# Tracing a nanobody interface on a DUF6221 family protein

The target was a DUF6221 family protein from an uncultured Jatrophihabitans species.

Target sequence: MVEPAAATGHPLPWARKDIVSASVTPSTLDELVGFLLARLDDDDAAIAGLHDGDERERRQAEARSHRAVVASAQQLLELRGQPNEKAVRDLAQSILRSLATPYAAHPAFREEWHAATR

Starting nanobody, numbered sequentially rather than by an antibody scheme: QVQLVESGGGLVQAGGSLRLSCAASGRLLLVSRMGWFRQAPGKEREFVAVVNYSGSRIDYAHSVKGRFTISRDNAKNTVYLQMNSLKPEDTAVYYCAVEAYDLDGDRYDYWGQGTQVTVSS

Structure prediction before any mutation:
Amino acid sequence: MVEPAAATGHPLPWARKDIVSASVTPSTLDELVGFLLARLDDDDAAIAGLHDGDERERRQAEARSHRAVVASAQQLLELRGQPNEKAVRDLAQSILRSLATPYAAHPAFREEWHAATR
Amino acid sequence: QVQLVESGGGLVQAGGSLRLSCAASGRLLLVSRMGWFRQAPGKEREFVAVVNYSGSRIDYAHSVKGRFTISRDNAKNTVYLQMNSLKPEDTAVYYCAVEAYDLDGDRYDYWGQGTQVTVSS
């Protein structure tokens, strides 16, 4: 019986390689957008439970701002046939990874979503 | 701004199956959760199923759990409802519903025009 492999915090030889050299599939980036939207949904639920109305409004505005950035980055990832397509997609990926940083402790967070200089 | 086009409805005998589709098209929107509601004659519209962007969170009305399966294809912005073991009480107009966010982060809820499902005994 084989136990599923789990991240133990110790770098594996291939885990220390620069992910930039490995192709990031479209499905992997789609999963990052999905992760962020799920975390923003969780945040909305937590915000709804706040007692302080001023704090609740501030957190709602923050969440709306984050959703705007996710929406914009996702639109950039969908661009096709542009002369600078790779540079635009690299920037959108960087933006999404930056947004994911506060959620890095979440069980669904994947190690390849850290910034390239981890 | 967004158009939702449902298809796949029709007449089917009890115990049969149908698959509904709903394609979302429109301007610069991030389509988040997608789902289905239904309304039988003389009754209020009721929740049927919902799926989030990644497919990691799915919920069903108790009355359809185990018989209906929701799924989505983000490349086509399309949501599906596979309806198996259909019963006469599943007869209703089925509505696609979509939660979307614009580039300012504002939320919009969109509804399709509905597709009729009729299950004969």

Every structure and outcome here was computed, and nothing was measured in a laboratory.

## The CDR loops and the target's helices

The first candidate was S32T+Y101M. In the binder, Ser32 of CDR1 grazed the target's Leu37, and Tyr101 of CDR3 lay against its Arg67. The result was a large predicted loss. No reliable pose emerged, and neither swap could be blamed alone.

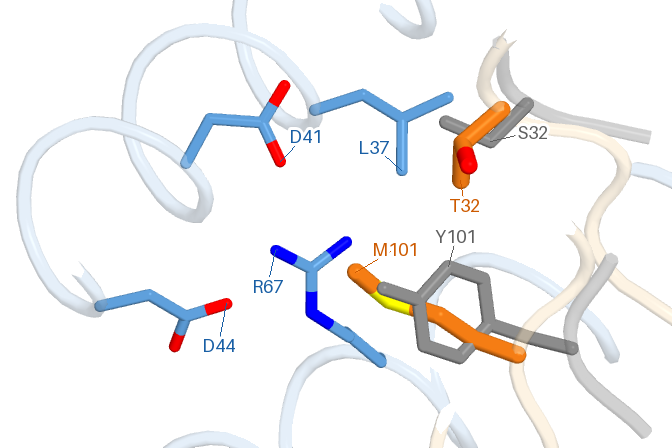
S32T+Y101M near the target's Leu37 and Arg67, with old side chains gray, new ones orange and target residues blue. Dashes in these pictures mark polar contacts in a single prediction; the text goes by what most predictions agree on, which may be fewer bonds.

Y53H+G105Q replaced a CDR2 tyrosine covering the target's Asp30, Val33, Gly34 and Leu37, and a CDR3 glycine skimming its Arg64, Arg67 and Ala68. This was a far poorer predicted binder, with no dependable placement. Histidine may have covered too little surface, or glutamine may have crowded the loop.

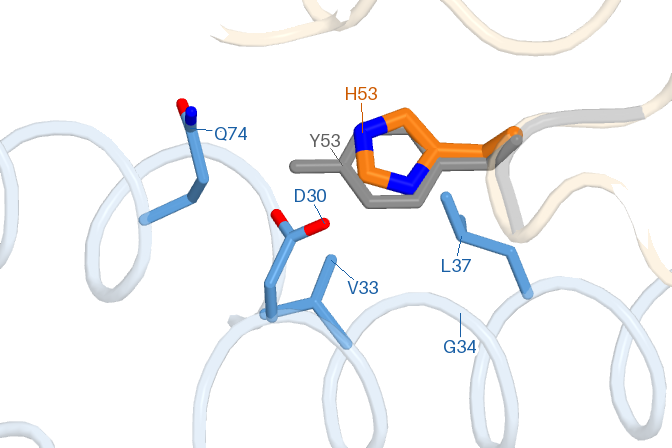
Y53H beside the target's Asp30, Val33, Gly34, Leu37 and Gln74.

D104S changed a CDR3 aspartate in light contact with the target's Arg64 and Ala68. It underperformed in silico and could not be positioned with confidence. Negative charge may have been useful near that arginine.

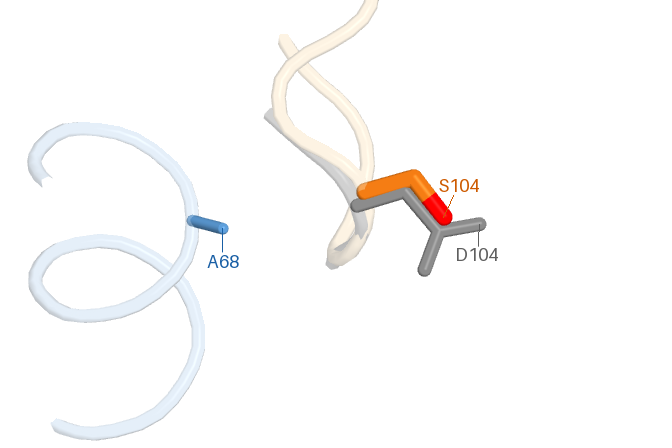
D104S near the target's Ala68.

Asp102, also in CDR3, only brushed the target's Ala68 and Ala71. D102Y brought a large predicted loss and no trustworthy pose. Such slight contacts explained little, though the aspartate might have helped shape the loop.

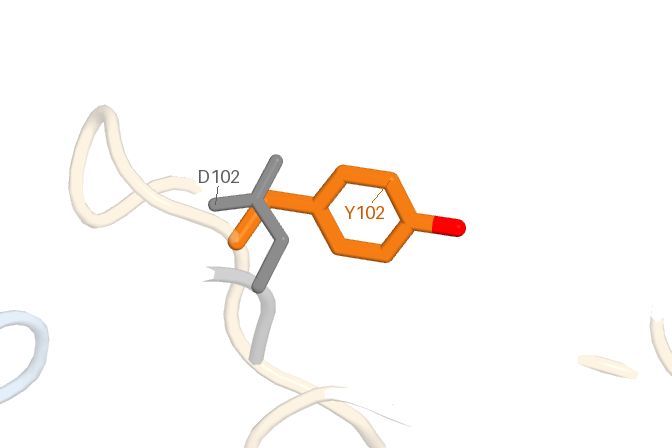
D102Y, with no target residue close enough to draw.

L29Q+R57M altered CDR1's Leu29, at the edge of the target's Gln75, and CDR2's Arg57, which formed a salt bridge with its Asp42 despite the like-charged Arg39 nearby. The pair underperformed badly in silico. The pose was unresolved, and losing the salt bridge was a plausible but unisolated cause.

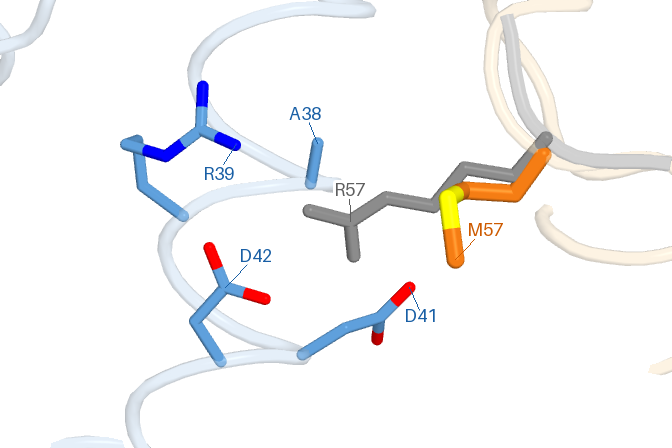
R57M by the target's Ala38, Arg39, Asp41 and Asp42.

L103I exchanged the CDR3 leucine resting on the target's Ala71 for its isomer, giving a poorer predicted binder. Isoleucine only skimmed the target's Ala68, Ala71, Ser72 and Gln75. Branching nearer the backbone probably kept it from settling onto the helix.

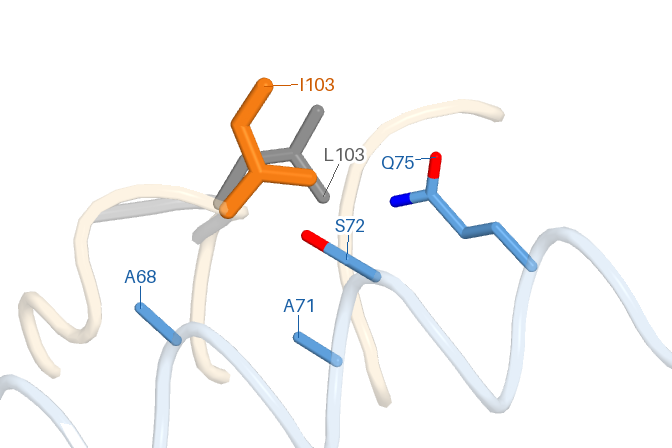
L103I facing the target's Ala68, Ala71, Ser72 and Gln75.

G105L+D106E enlarged neighbouring CDR3 residues, both in glancing contact with the target's Arg64. The predicted loss was large, again without a credible pose. Both replacements of Gly105 had now fared badly, suggesting a need for a small, flexible residue, but each had come with another swap.

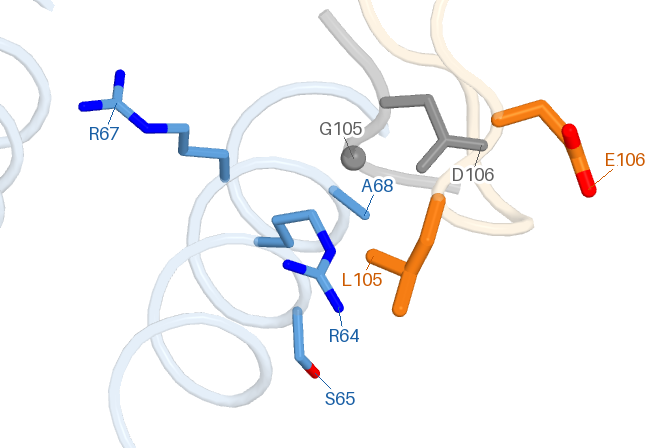
G105L+D106E near the target's Arg64, Ser65, Arg67 and Ala68.

## The surface around the target's Leu37 and Arg67

S54G+Y101Q removed the CDR2 serine side chain lying on the target's Gly34 and replaced the ring against its Arg67. This was a better predicted binder and became the baseline. Gln101 kept the packing on Arg67 and added a hydrogen bond to it, while Gly54 grazed the target's Asp30 and Glu31.

Elsewhere, the binder's framework Phe37 met the target's Leu12, Arg57 packed against its Ala38, and Arg107 formed a salt bridge with its Asp41. Smaller residues may have let the nanobody seat more fully, though the credit could not be divided.

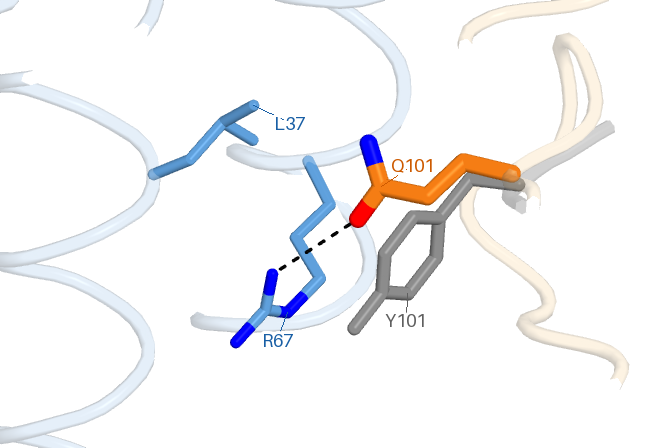
Y101Q beside the target's Leu37 and Arg67.

V31I+Q101M changed a CDR1 valine with no consistent target contact and the glutamine bonded to the target's Arg67. It outperformed the baseline in silico and replaced it. Ile31 also made no lasting contact, but Met101 spread across the target's Leu37, Arg67 and Ala71. That hydrophobic packing probably outweighed the missing hydrogen bond, although Ile31 could have helped indirectly.

The binder gave up Tyr53's packing on the target's Leu37, Tyr110's on its Ala7, and Trp111's hydrogen bond to its Thr8. Methionine's showing here suggested that the first candidate's loss came from S32T or from its different surroundings.

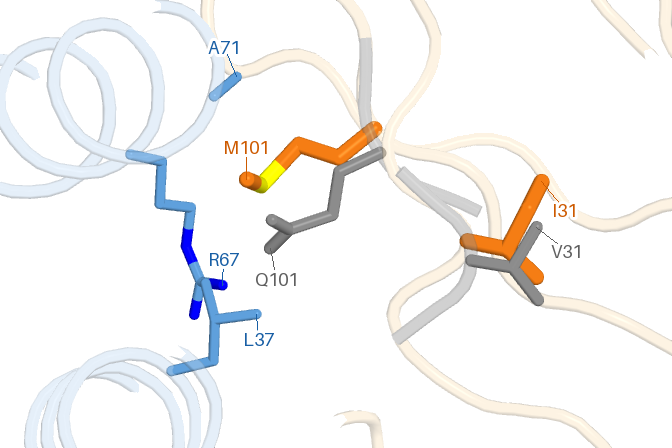
V31I+Q101M with the target's Leu37, Arg67 and Ala71.

G55K+M101R put positive charges at a CDR2 glycine without regular target contact and at that methionine. A large predicted loss followed, with no convincing pose. Arginine would have suited neither the target's hydrophobic Leu37 nor its positive Arg67, but the lysine could also have contributed.

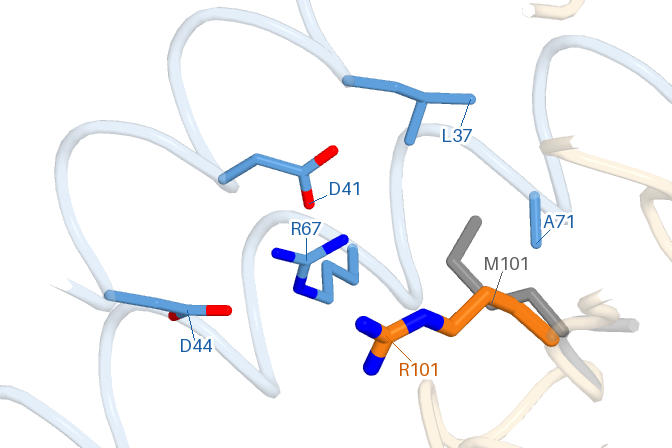
M101R among the target's Leu37, Asp41, Asp44, Arg67 and Ala71.

## The patch at the target's Asp30, Val33 and Gln74

L29Q+Y53R revisited Leu29, still brushing the target's Gln75, and Tyr53, which now lay on its Asp30, Val33 and Gln74 and hydrogen-bonded to the last. This was a much poorer predicted binder. Yet Arg53 kept the Val33 contact and formed salt bridges with the target's Asp30 and Glu78. Gln29 made a backbone hydrogen bond to Gln75, and the binder's Leu30 gained packing on the target's Val70 and Ala71. These additions perhaps could not replace the ring's fit, although L29Q had also featured in an earlier loss.

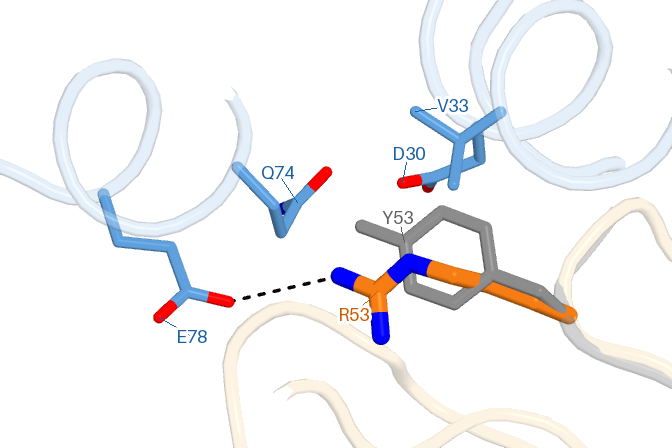
Y53R near the target's Asp30, Val33, Gln74 and Glu78.

Y53L+D106E replaced the same tyrosine and lengthened Asp106, by now in a salt bridge with the target's Arg64. It underperformed heavily in silico. Glu106 preserved the bridge, whereas Leu53 packed only on the target's Val33. The tyrosine's lost coverage and hydrogen bond seemed the likelier cause, though D106E was never tried alone.

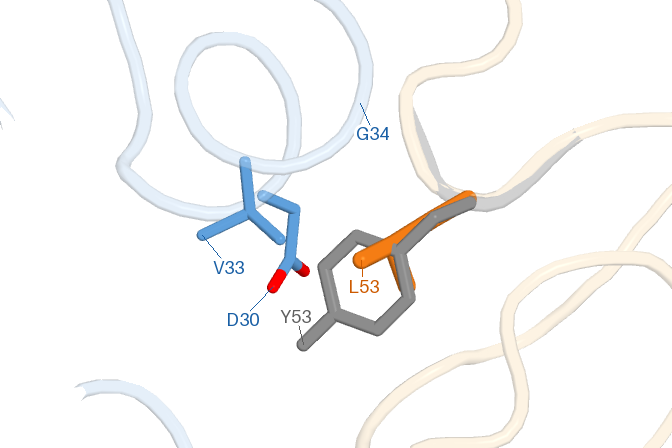
Y53L beside the target's Asp30, Val33 and Gly34.

## The target's Asp41 and N-terminal loop

R107W replaced a CDR3 arginine that formed salt bridges with the target's Asp41 and Asp44 and lay against its like-charged Arg67. The predicted loss was large, and the complex could not be modelled reliably. Tryptophan offered the aspartates no countercharge and may also have been too bulky.

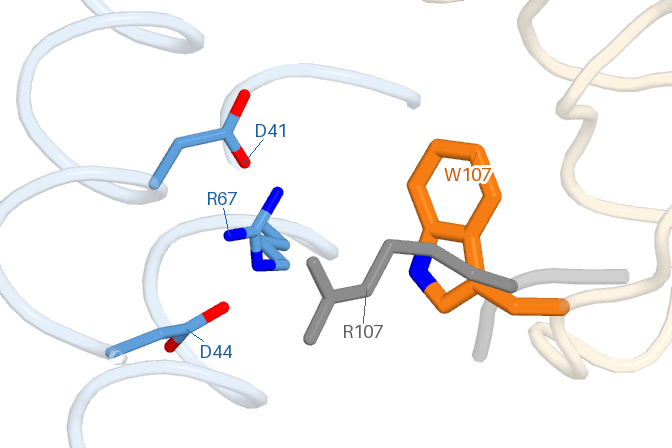
R107W near the target's Asp41, Asp44 and Arg67.

G55E returned to the CDR2 glycine that lacked a consistent target contact. The prediction was essentially unchanged, and the baseline stood. Glutamate found no regular partner either, so the position probably had room to spare.

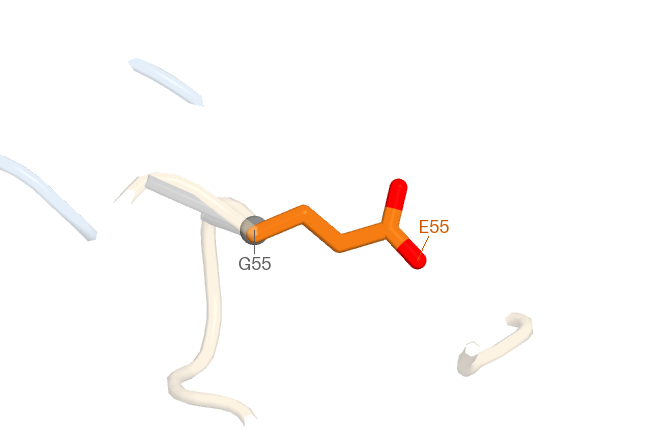
G55E, with no target residue near enough to show.

I58K+D102W changed a CDR2 isoleucine with no persistent target contact and the aspartate skimming the target's Ala71. It was a far poorer predicted binder. Lys58 reached the target's Val24 and Trp102 still only grazed Ala71, but the pose moved. The binder's Leu30 left the target's Leu37, and Arg57 drew away from its Ala38 and Arg39. Given D102Y, an aromatic at 102 was the stronger suspect.

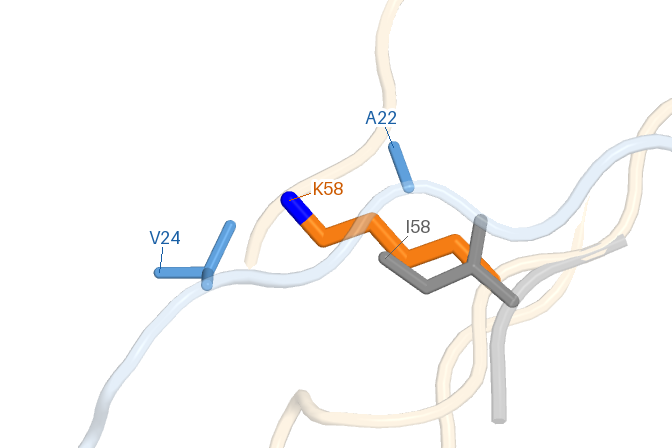
I58K by the target's Ala22 and Val24.

R33K swapped the CDR1 arginine in a salt bridge with the target's Asp41. It gave a predicted gain and became the baseline. Lysine kept the bridge and also packed on the target's Trp14, while the binder's Arg57 gained a hydrogen bond to the backbone of the target's Ala38. The slimmer side chain probably fitted better between ring and carboxylate.

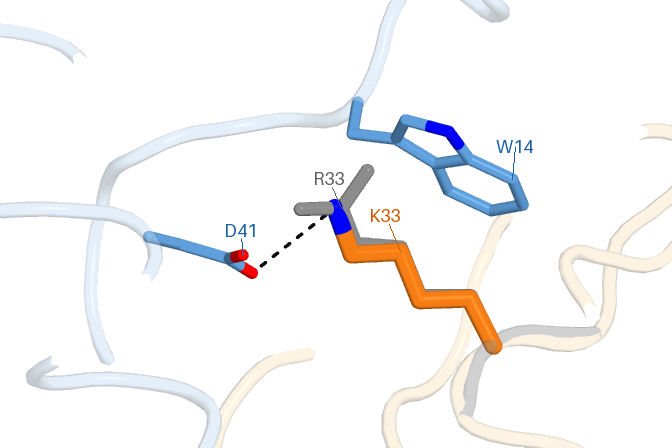
R33K with the target's Trp14 and Asp41.

E99D+D109L altered CDR3's Glu99, which brushed the target's Trp14, and Asp109, which rested on its Leu12. It underperformed sharply in silico. Asp99 still grazed Trp14, but Leu109 packed on the target's Pro13 and the pose shifted. The binder's Leu30 gained the target's Ala71, while Ser56 lost its backbone hydrogen bond with the target's Ile19, and Arg57 its packing and salt bridge with the target's Asp18. Either swap may have disturbed the hold on this loop.

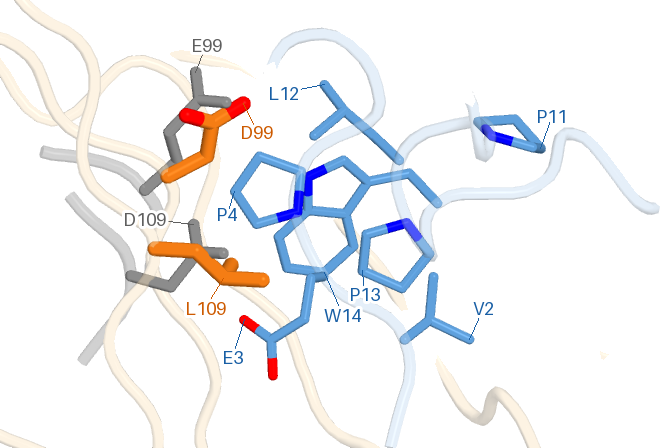
E99D+D109L near the target's N-terminal residues, including Leu12, Pro13 and Trp14.

## What the target wants from a binder

The best design carried V31I+R33K+S54G+Y101M. It was a far better predicted binder than the start, with a confidently modelled interface.

Final sequence: QVQLVESGGGLVQAGGSLRLSCAASGRLLLISKMGWFRQAPGKEREFVAVVNYGGSRIDYAHSVKGRFTISRDNAKNTVYLQMNSLKPEDTAVYYCAVEAMDLDGDRYDYWGQGTQVTVSS

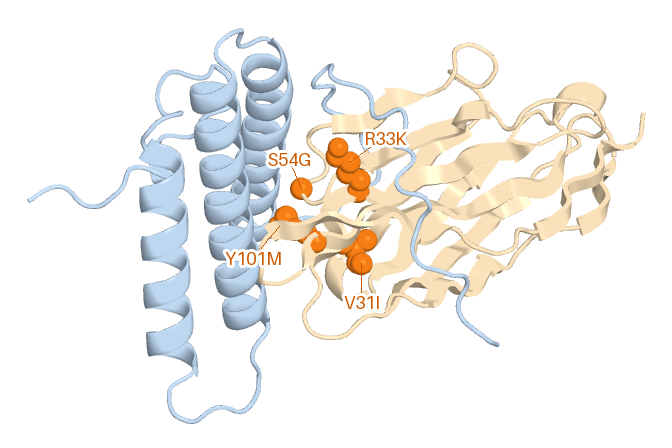
The final complex, with the target pale blue, the binder pale orange and side chains changed from the start as orange spheres.

On the target's helices, the predictions favored flexible hydrophobic side chains: binder Met101 across Leu37, Arg67 and Ala71, and Leu103 on Ala71, with Leu30 retained against Leu37 and Gln74. They also favored binder Tyr53 over Asp30, Val33 and Gln74, although its replacements always came with other swaps.

The favored charges complemented the target's: Lys33 at Asp41 and Trp14, Arg107 at Asp41 and Asp44, Arg57 at Asp18 and Asp42, and acidic residues at binder positions 104 and 106 near Arg64. In the final model, the binder's Phe37, Phe47, Val50 and Trp111 cradled the target's Leu12, Pro13 and Trp14, though these binder positions were never varied.

Single swaps argued against tyrosine at binder position 102, isoleucine at 103, serine at 104 and tryptophan at 107. Less certainly, the predictions disfavored arginine at 101, bulk at 105, and changes that loosened CDR2 from the target's N-terminal loop.